Engineer: The target is a putative antitoxin of the TIGR02293 family, from Chitinophagaceae: MSAATNTKISLFNQYEKELSNPIAMVMKAAEGLAVSVFDEIIRISALNKNQLAAFIDATPKTIDNYRMRQHKLGRIESEQLLQLMALYKKGQEIFGDSEALNQWLKQPASGLGGIIPFDLLYTQGGINLVIEELLRIEYGALA

The starting binder is a nanobody: DVQLQASGGGSVQAGGSLRLSCVASQNSSIFITMGWYRQVPGSQRERVALITSSSIRYAGSVEGRFTISRDNAKNSIYLQMNNLKPEDSAVYYCRALRDRIYWGQGTQVTVSS

The two are predicted to dock like this:
């Protein structure tokens, strides 16, 4: 399934424990993520910097300041980034790639009462609702 | 309403080839993702191949032997299956994804040794 088996990457592999274990995710968020994780999520999601910053209630300038000062991101921002990472991991599994997932995220979703999933990604609860819808889509695919 | 019609299954000896077809009742360009899944009795349906506007992905067990393709003029996707092995025996399902997932009827592939 992978063409890059001998290359060490994937952000999803690096955080596999946190993405599969809610307690591990919460504990990692409490430590705070390095700003480089924000940059890596841009790469895997195909989102732009402004959009990702907005999802975690930050500005691009705030992110740049954290980078310059070598500060870790706060707990809330870190947990939101980990949840977005989980969303993109699951979405890539279902849709094939992030561009395909983003197409779905930008359209009204019938399983979410016609809400556009992108509009939910500003809060932890909203991100969880979208992840749950992806799981329902995946479950229906197996039936 | 979306309907998917899968066809092309059958029986073949190991090393043989089959080509599966899936025709959508609507313009297939509206689907974000299309693909093929397969299921062996007693197991979960597993992904075989996916096609998007940007990429094609295969299960590792079929990479190099199977080729998915898409013909939007015919509202169809295809799965060319070469060098078939007994472990490829399964019911194959066409899948399309837009706002939700749509499934076709299964088509049986049986590969004898």
């Amino acid at each position: 399934m992978s063409a890059a088996t001998n290359t060490k990457i994937s952000l999803f592999n690096q955080y596999e424990k946190e993405l599969s274990n809610p307690i591990a995710m919460v504990m990692k968020a409490a430590e705070g993520l390095a700003v480089s994780v924000f940059d890596e999520i841009i790469r895997i999601s195909a989102l732009n910097k402004n959009q990702l910053a907005a999802f975690i209630d930050a500005t691009p300038k705030t992110i740049d300041n954290y980078r310059m000062r070598q500060h870790k991101l706060g707990r809330i921002e870190s947990e939101q980034l980990l949840q977005l990472m989980a969303l993109y991991k699951k979405g890539q599994e279902i849709f094939g790639d992030s561009e395909a997932l983003n197409q779905w995220l930008k359209q009204p979703a019938s399983g979410l009462g016609g809400i556009i999933p992108f509009d939910l990604l500003y809060t932890q609860g909203g991100i969880n609702l979208v992840i749950e819808e992806l799981l329902r889509i995946e479950y229906g695919a197996l039936a | 309403d979306v309907q998917l019609q899968a066809s092309g299954g059958g029986s073949v000896q190991a090393g043989g080839s089959l080509r599966l077809s899936c025709v959508a009742s609507q313009n297939s360009s509206i689907f974000i993702t299309m693909g093929w899944y397969r299921q062996v009795p007693g197991s979960q349906r597993e992904r075989v191949a996916l096609i998007t506007s940007s990429s094609i992905r295969y299960a590792g067990s079929v990479e190099g032997r199977f080729t998915i393709s898409r013909d939007n003029a015919k509202n169809s996707i295809y799965l060319q299956m070469n060098n078939l092995k007994p472990e490829d025996s399964a019911v194959y399902y066409c899948r399309a994804l837009r706002d939700r997932i749509y499934w076709g009827q299964g088509t049986q592939v049986t590969v004898s040794s």

How does it sit?

Analyst: Structures and binding changes here are computed, not measured, and each outcome comes from a model's scoring of the predicted interface. Numbering is sequential along each chain, not by an antibody scheme. In CDR1, Ile32 and Thr33 rest on target Phe95, while CDR2 hydrogen-bonds to target Asp97 and Glu99. CDR3 meets target Ile94, Phe95, Ile137 and Ala141, and framework residues also reach the target.

Engineer: What about asparagine in place of Thr52 and isoleucine in place of Asp99?

Analyst: Thr52 hydrogen-bonds to target Asp97 and touches target Ala100; Asp99 grazes target Trp104 and Ser110. Predicted affinity is far lower. No reliable pose emerges, so contacts cannot explain the loss.

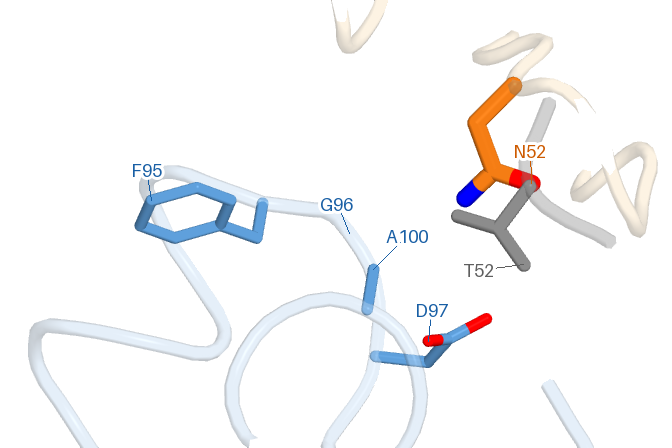
Asparagine in place of Thr52 near target Asp97 and Ala100, with the old side chain gray, the new orange and target residues blue. These views use one predicted model apiece and draw its polar contacts as dashes; the discussion ignores those that don't recur across predictions.

Engineer: And aspartate in place of Ser54, with leucine in place of Ile101?

Analyst: Ser54 hydrogen-bonds to target Glu99, and Ile101 lies against target Ile137 and Ala141. This variant is far inferior by the score and cannot be placed confidently. Aspartate may repel the glutamate, though neither substitution is isolated.

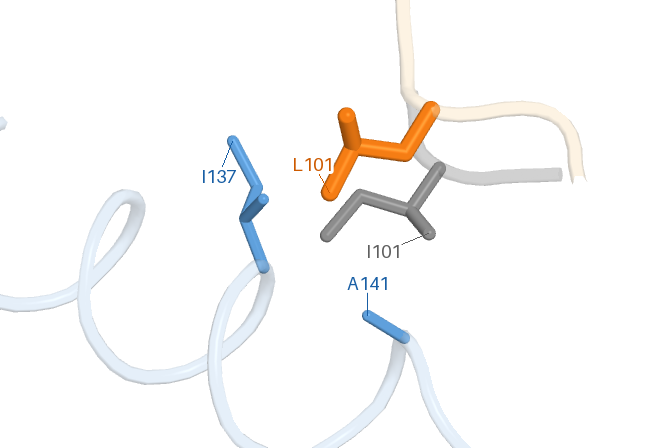
Leucine in place of Ile101, near target Ile137 and Ala141.

Engineer: Isoleucine in place of Thr33, arginine in place of Ser54 and valine in place of Leu97?

Analyst: Thr33 hydrogen-bonds to the backbone of target Phe95, Ser54 to target Glu99, and Leu97 covers target Ile94 and Phe95. Binding is far less likely, by the model. The pose is uncertain, perhaps because several contacts are disturbed together.

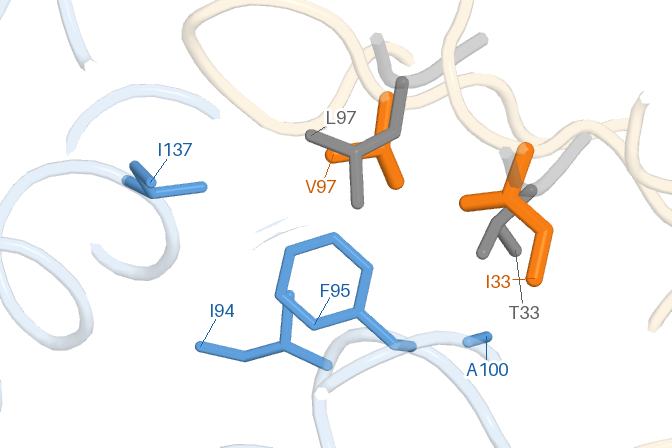
Valine in place of Leu97 and isoleucine in place of Thr33, near target Ile94 and Phe95.

Engineer: How about lysine in place of Arg57 and asparagine in place of Arg95?

Analyst: Arg57 skims target Gly96, and Arg95 hydrogen-bonds to the backbone of target Ile94. Predicted affinity is higher, making this the parent sequence, on which further steps build. Lys57 settles against target Gly96 and bonds to its backbone. That may outweigh Asn95 having no steady contact and binder Trp103 losing its hydrogen bond to target Ala141.

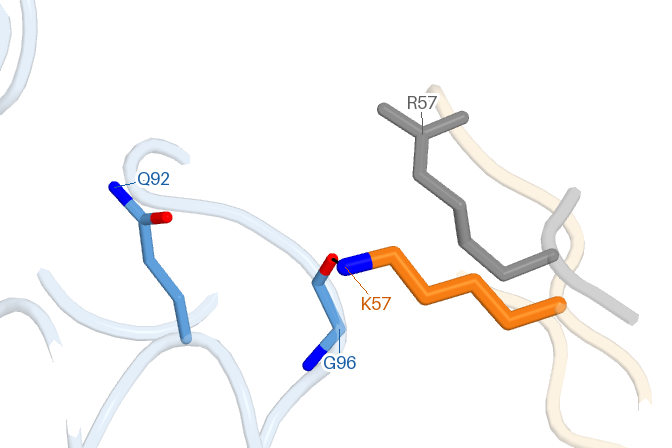
Lysine in place of Arg57, near target Gln92 and Gly96.

Engineer: Isoleucine in place of Ser28, threonine in place of Lys57 and isoleucine in place of Leu97?

Analyst: Ser28 has no stable contact, Lys57 holds target Gly96, and Leu97 touches target Phe95. The result is superior by the score, and all three carry forward. Ile28 stays unengaged, Thr57 only brushes the glycine, and Ile97 keeps the phenylalanine. Framework Gln44 gains target Leu142, but the contacts offer no clear explanation.

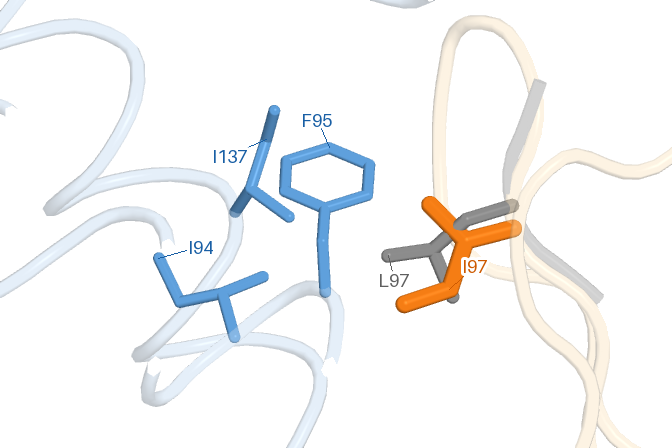
Isoleucine in place of Leu97, near target Ile94, Phe95 and Ile137.

Engineer: Isoleucine in place of Leu50, glycine in place of Thr52 and leucine in place of Ile101?

Analyst: Leu50 grazes target Glu93 through Gly96, Thr52 holds target Asp97 and Ala100, and Ile101 meets target Ala141. Predicted affinity is lower. Leu101 adds target Gly140 and new hydrogen bonds form elsewhere, but Gly52 loses contact and binder Thr33 loses its bond to target Phe95, which probably costs more.

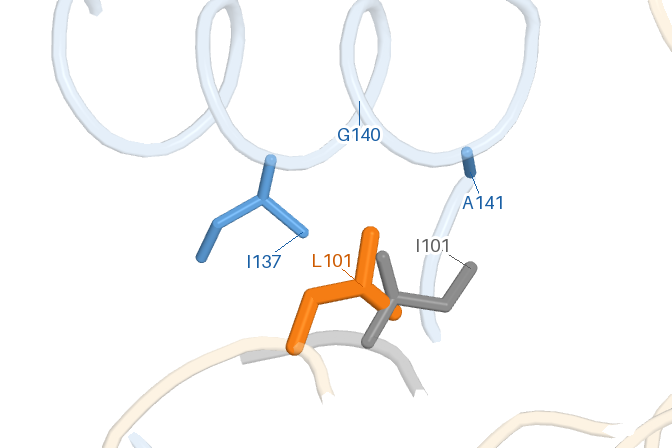
Leucine in place of Ile101, near target Ile137, Gly140 and Ala141.

Engineer: What of phenylalanine in place of Asp99 and tryptophan in place of Ile101?

Analyst: Asp99 brushes target Trp104 and Ser110, while Ile101 rests on target Ala141. Predicted affinity is about the same, so the parent sequence stays. Phe99 reaches target Gln107, and Trp101 target Ile94 and Ile137. Packing lost by binder Ile32 and Thr52 may offset those gains.

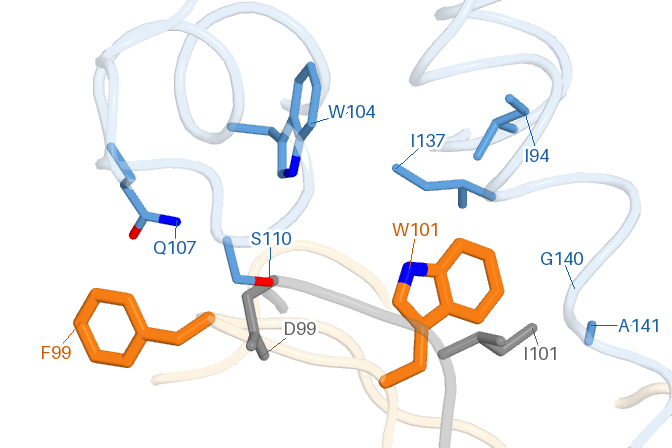
Tryptophan in place of Ile101 and phenylalanine in place of Asp99, near target Ile94, Gln107 and Ile137.

Engineer: Aspartate in place of Thr33 and histidine in place of Ser54?

Analyst: Thr33 and Ser54 hydrogen-bond to target Phe95 and Glu99, respectively. By the model, this variant is far less likely to bind. It has no dependable pose; burying a charge beside the phenylalanine could be costly.

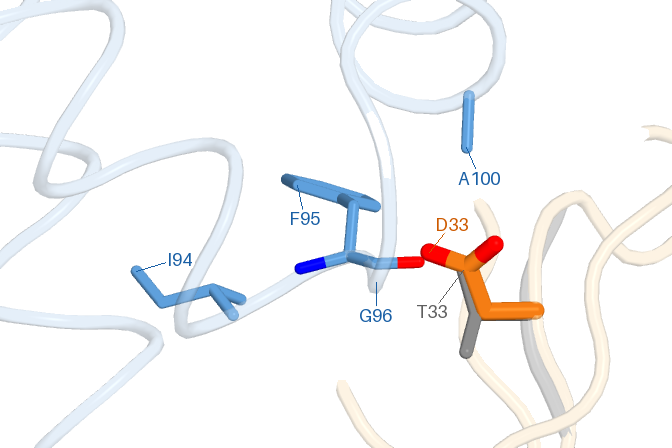
Aspartate in place of Thr33, laid onto the parent sequence's pose near target Ile94 and Phe95.

Engineer: And arginine in place of Ile101, alone?

Analyst: Ile101 sits against target Ala141. Predicted affinity is higher, and arginine joins the parent sequence. It hydrogen-bonds to the backbone of target Ile137, while binder Ile97 gains target Ile94. Carbonyls near a helix end suit arginine, which may compensate for contacts lost with target Glu99, Ala141 and Leu142.

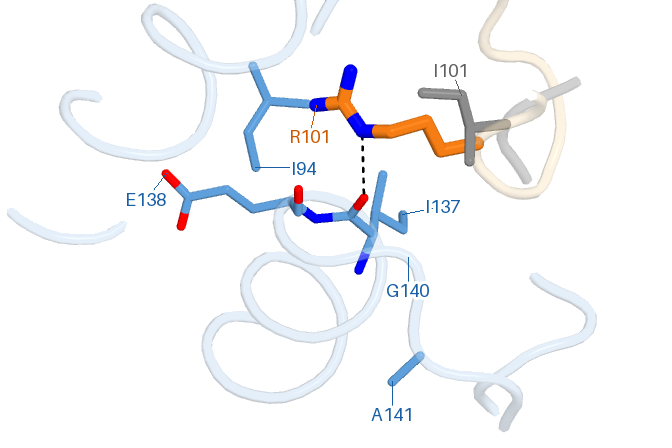
Arginine in place of Ile101, near target Ile137, Glu138 and Ala141.

Engineer: Alanine in place of Thr33, isoleucine in place of Leu50 and leucine in place of Ser54?

Analyst: Thr33 bonds to target Phe95, which Leu50 skims, and Ser54 now only grazes target Asp97 and Glu99. This step is far inferior by the score. Ile50 and Leu54 pack against target Phe95 and Glu99, respectively, but Ala33 hardly reaches the phenylalanine. Its missing hydroxyl is a plausible cause.

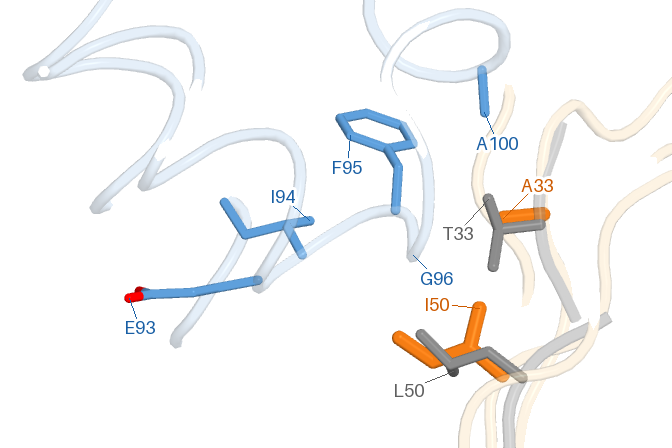
Isoleucine in place of Leu50 and alanine in place of Thr33, near target Ile94 and Phe95.

Engineer: Asparagine in place of Arg98 and proline in place of Arg101?

Analyst: Arg98 lightly touches target Trp104, and Arg101 bonds to target Ile137. Binding is more likely, by the model, and both carry forward. Asn98 hydrogen-bonds to target Gln107, and Pro101 lies on target Ile137. Framework Arg45 gains target Gly140 and Leu142, and Arg47 packs against target Glu93. Proline may shape CDR3 so that the framework sits closer, although the pair shares the credit.

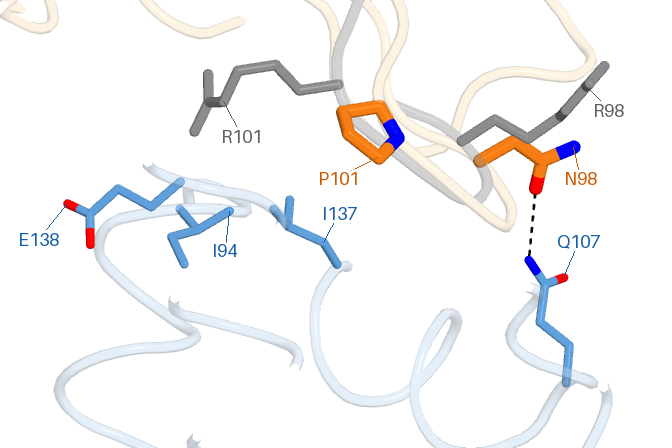
Proline in place of Arg101 and asparagine in place of Arg98, near target Gln107 and Ile137.

Engineer: What does phenylalanine in place of Thr52 do?

Analyst: Thr52 still holds target Asp97 and Ala100. Predicted affinity is far lower. Phe52 lies on target Gly96 instead, and losses spread to the salt bridge between binder Arg47 and target Glu138. The ring lacks a hydroxyl for the aspartate and is probably too bulky.

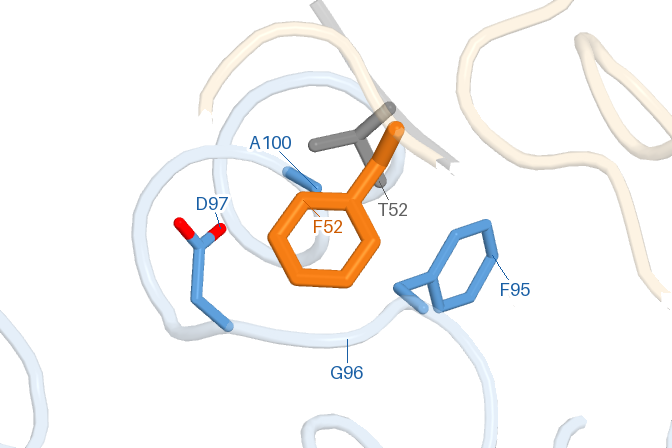
Phenylalanine in place of Thr52, near target Gly96, Asp97 and Ala100.

Engineer: Asparagine in place of Thr57 and tyrosine in place of Asp99?

Analyst: Thr57 brushes target Gly96, while Asp99 now hydrogen-bonds to target Ser110, including backbone to backbone. The variant is inferior by the score. Asn57 bonds to the glycine's backbone, but Tyr99 merely leans on the serine. The lost bonds, along with framework contacts to target Gly140 and Leu142, likely matter more.

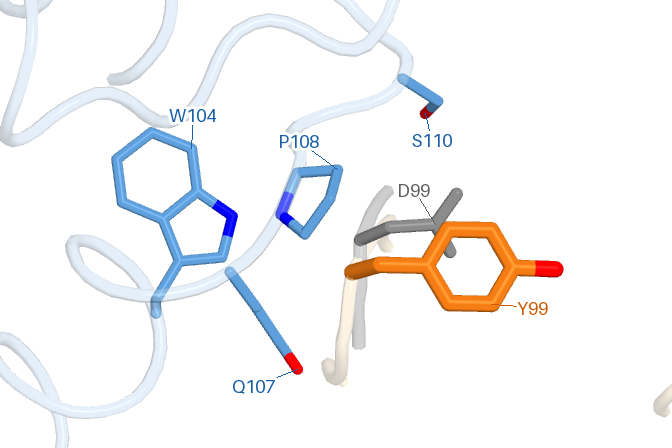
Tyrosine in place of Asp99, near target Gln107 and Ser110.

Engineer: And phenylalanine in place of Asp99, by itself?

Analyst: Asp99 has those same bonds to target Ser110. Predicted affinity is much lower. Phe99 keeps backbone bonding there and touches target Gln107, but binder Arg45 loses target Gly140. The contacts explain little of so large a drop. This substitution was part of a neutral pair earlier, so its cost may depend on the surrounding loop.

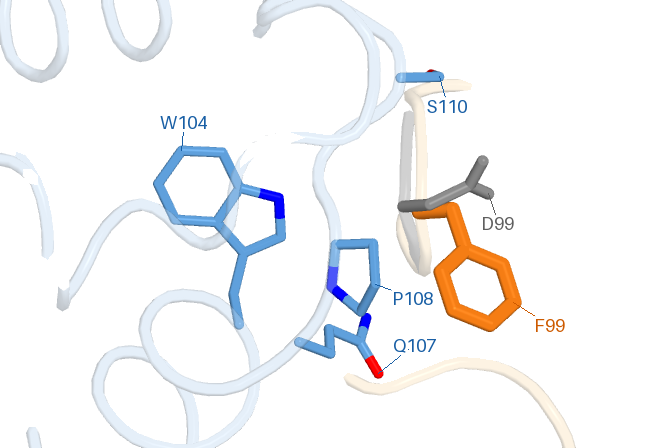
Phenylalanine in place of Asp99, near target Gln107 and Ser110.

Engineer: Valine in place of Ile97 and isoleucine in place of Pro101?

Analyst: Both old residues touch target Ile137, and Ile97 also covers target Phe95. The model makes binding far less likely. Val97 keeps only the phenylalanine, Ile101 moves onto target Glu138, and the pose shifts, shedding contacts from binder Arg45 and Arg47. Packing around target Ile137 may help position the framework.

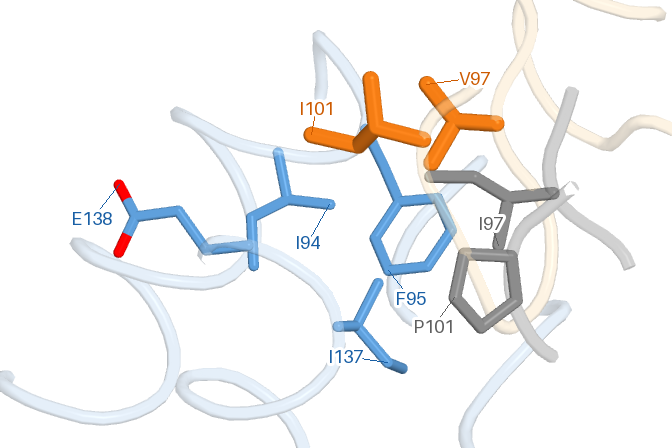
Valine in place of Ile97 and isoleucine in place of Pro101, near target Phe95, Ile137 and Glu138.

Engineer: Which design comes out best overall?

Analyst: The one carrying Ile28, Thr57, Asn95, Ile97, Asn98 and Pro101: DVQLQASGGGSVQAGGSLRLSCVASQNISIFITMGWYRQVPGSQRERVALITSSSITYAGSVEGRFTISRDNAKNSIYLQMNNLKPEDSAVYYCNAINDRPYWGQGTQVTVSS

Its predicted affinity is far higher than the starting design's, and its interface is modelled confidently.

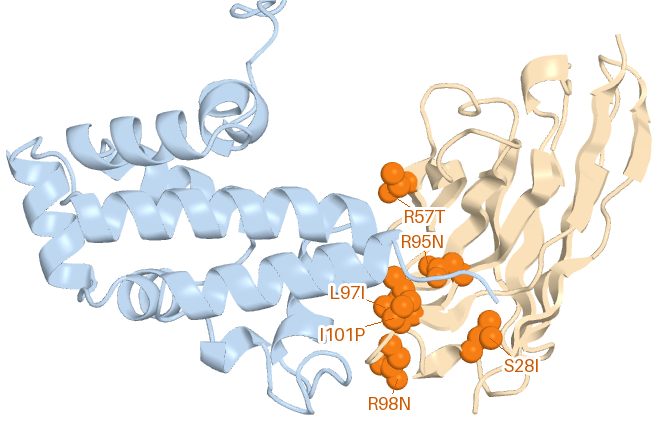
The final complex, with the target pale blue, the binder pale orange and side chains that differ from the start as orange spheres.

Engineer: So what does this target want from a binder?

Analyst: The predictions favor compact hydrophobic side chains over target Phe95 and Ile137, supplied by binder Ile32, Ile97 and Pro101. Around them, they favor small hydrogen-bonding residues: Thr33 for the backbone of target Phe95, Thr52 and Ser55 for target Asp97, Ser54 for target Glu99, Asn98 for target Gln107 and Asp99 for target Ser110. In the framework, Arg45 and Arg47 engage target Glu138, while aromatic Tyr93 and Trp103 cover target Leu142.

In this design, they disfavor aromatic rings at binder positions 52 and 99. Every step replacing Thr33 or Ser54, or putting valine at binder position 97, also has far lower predicted affinity, though those substitutions always come with others.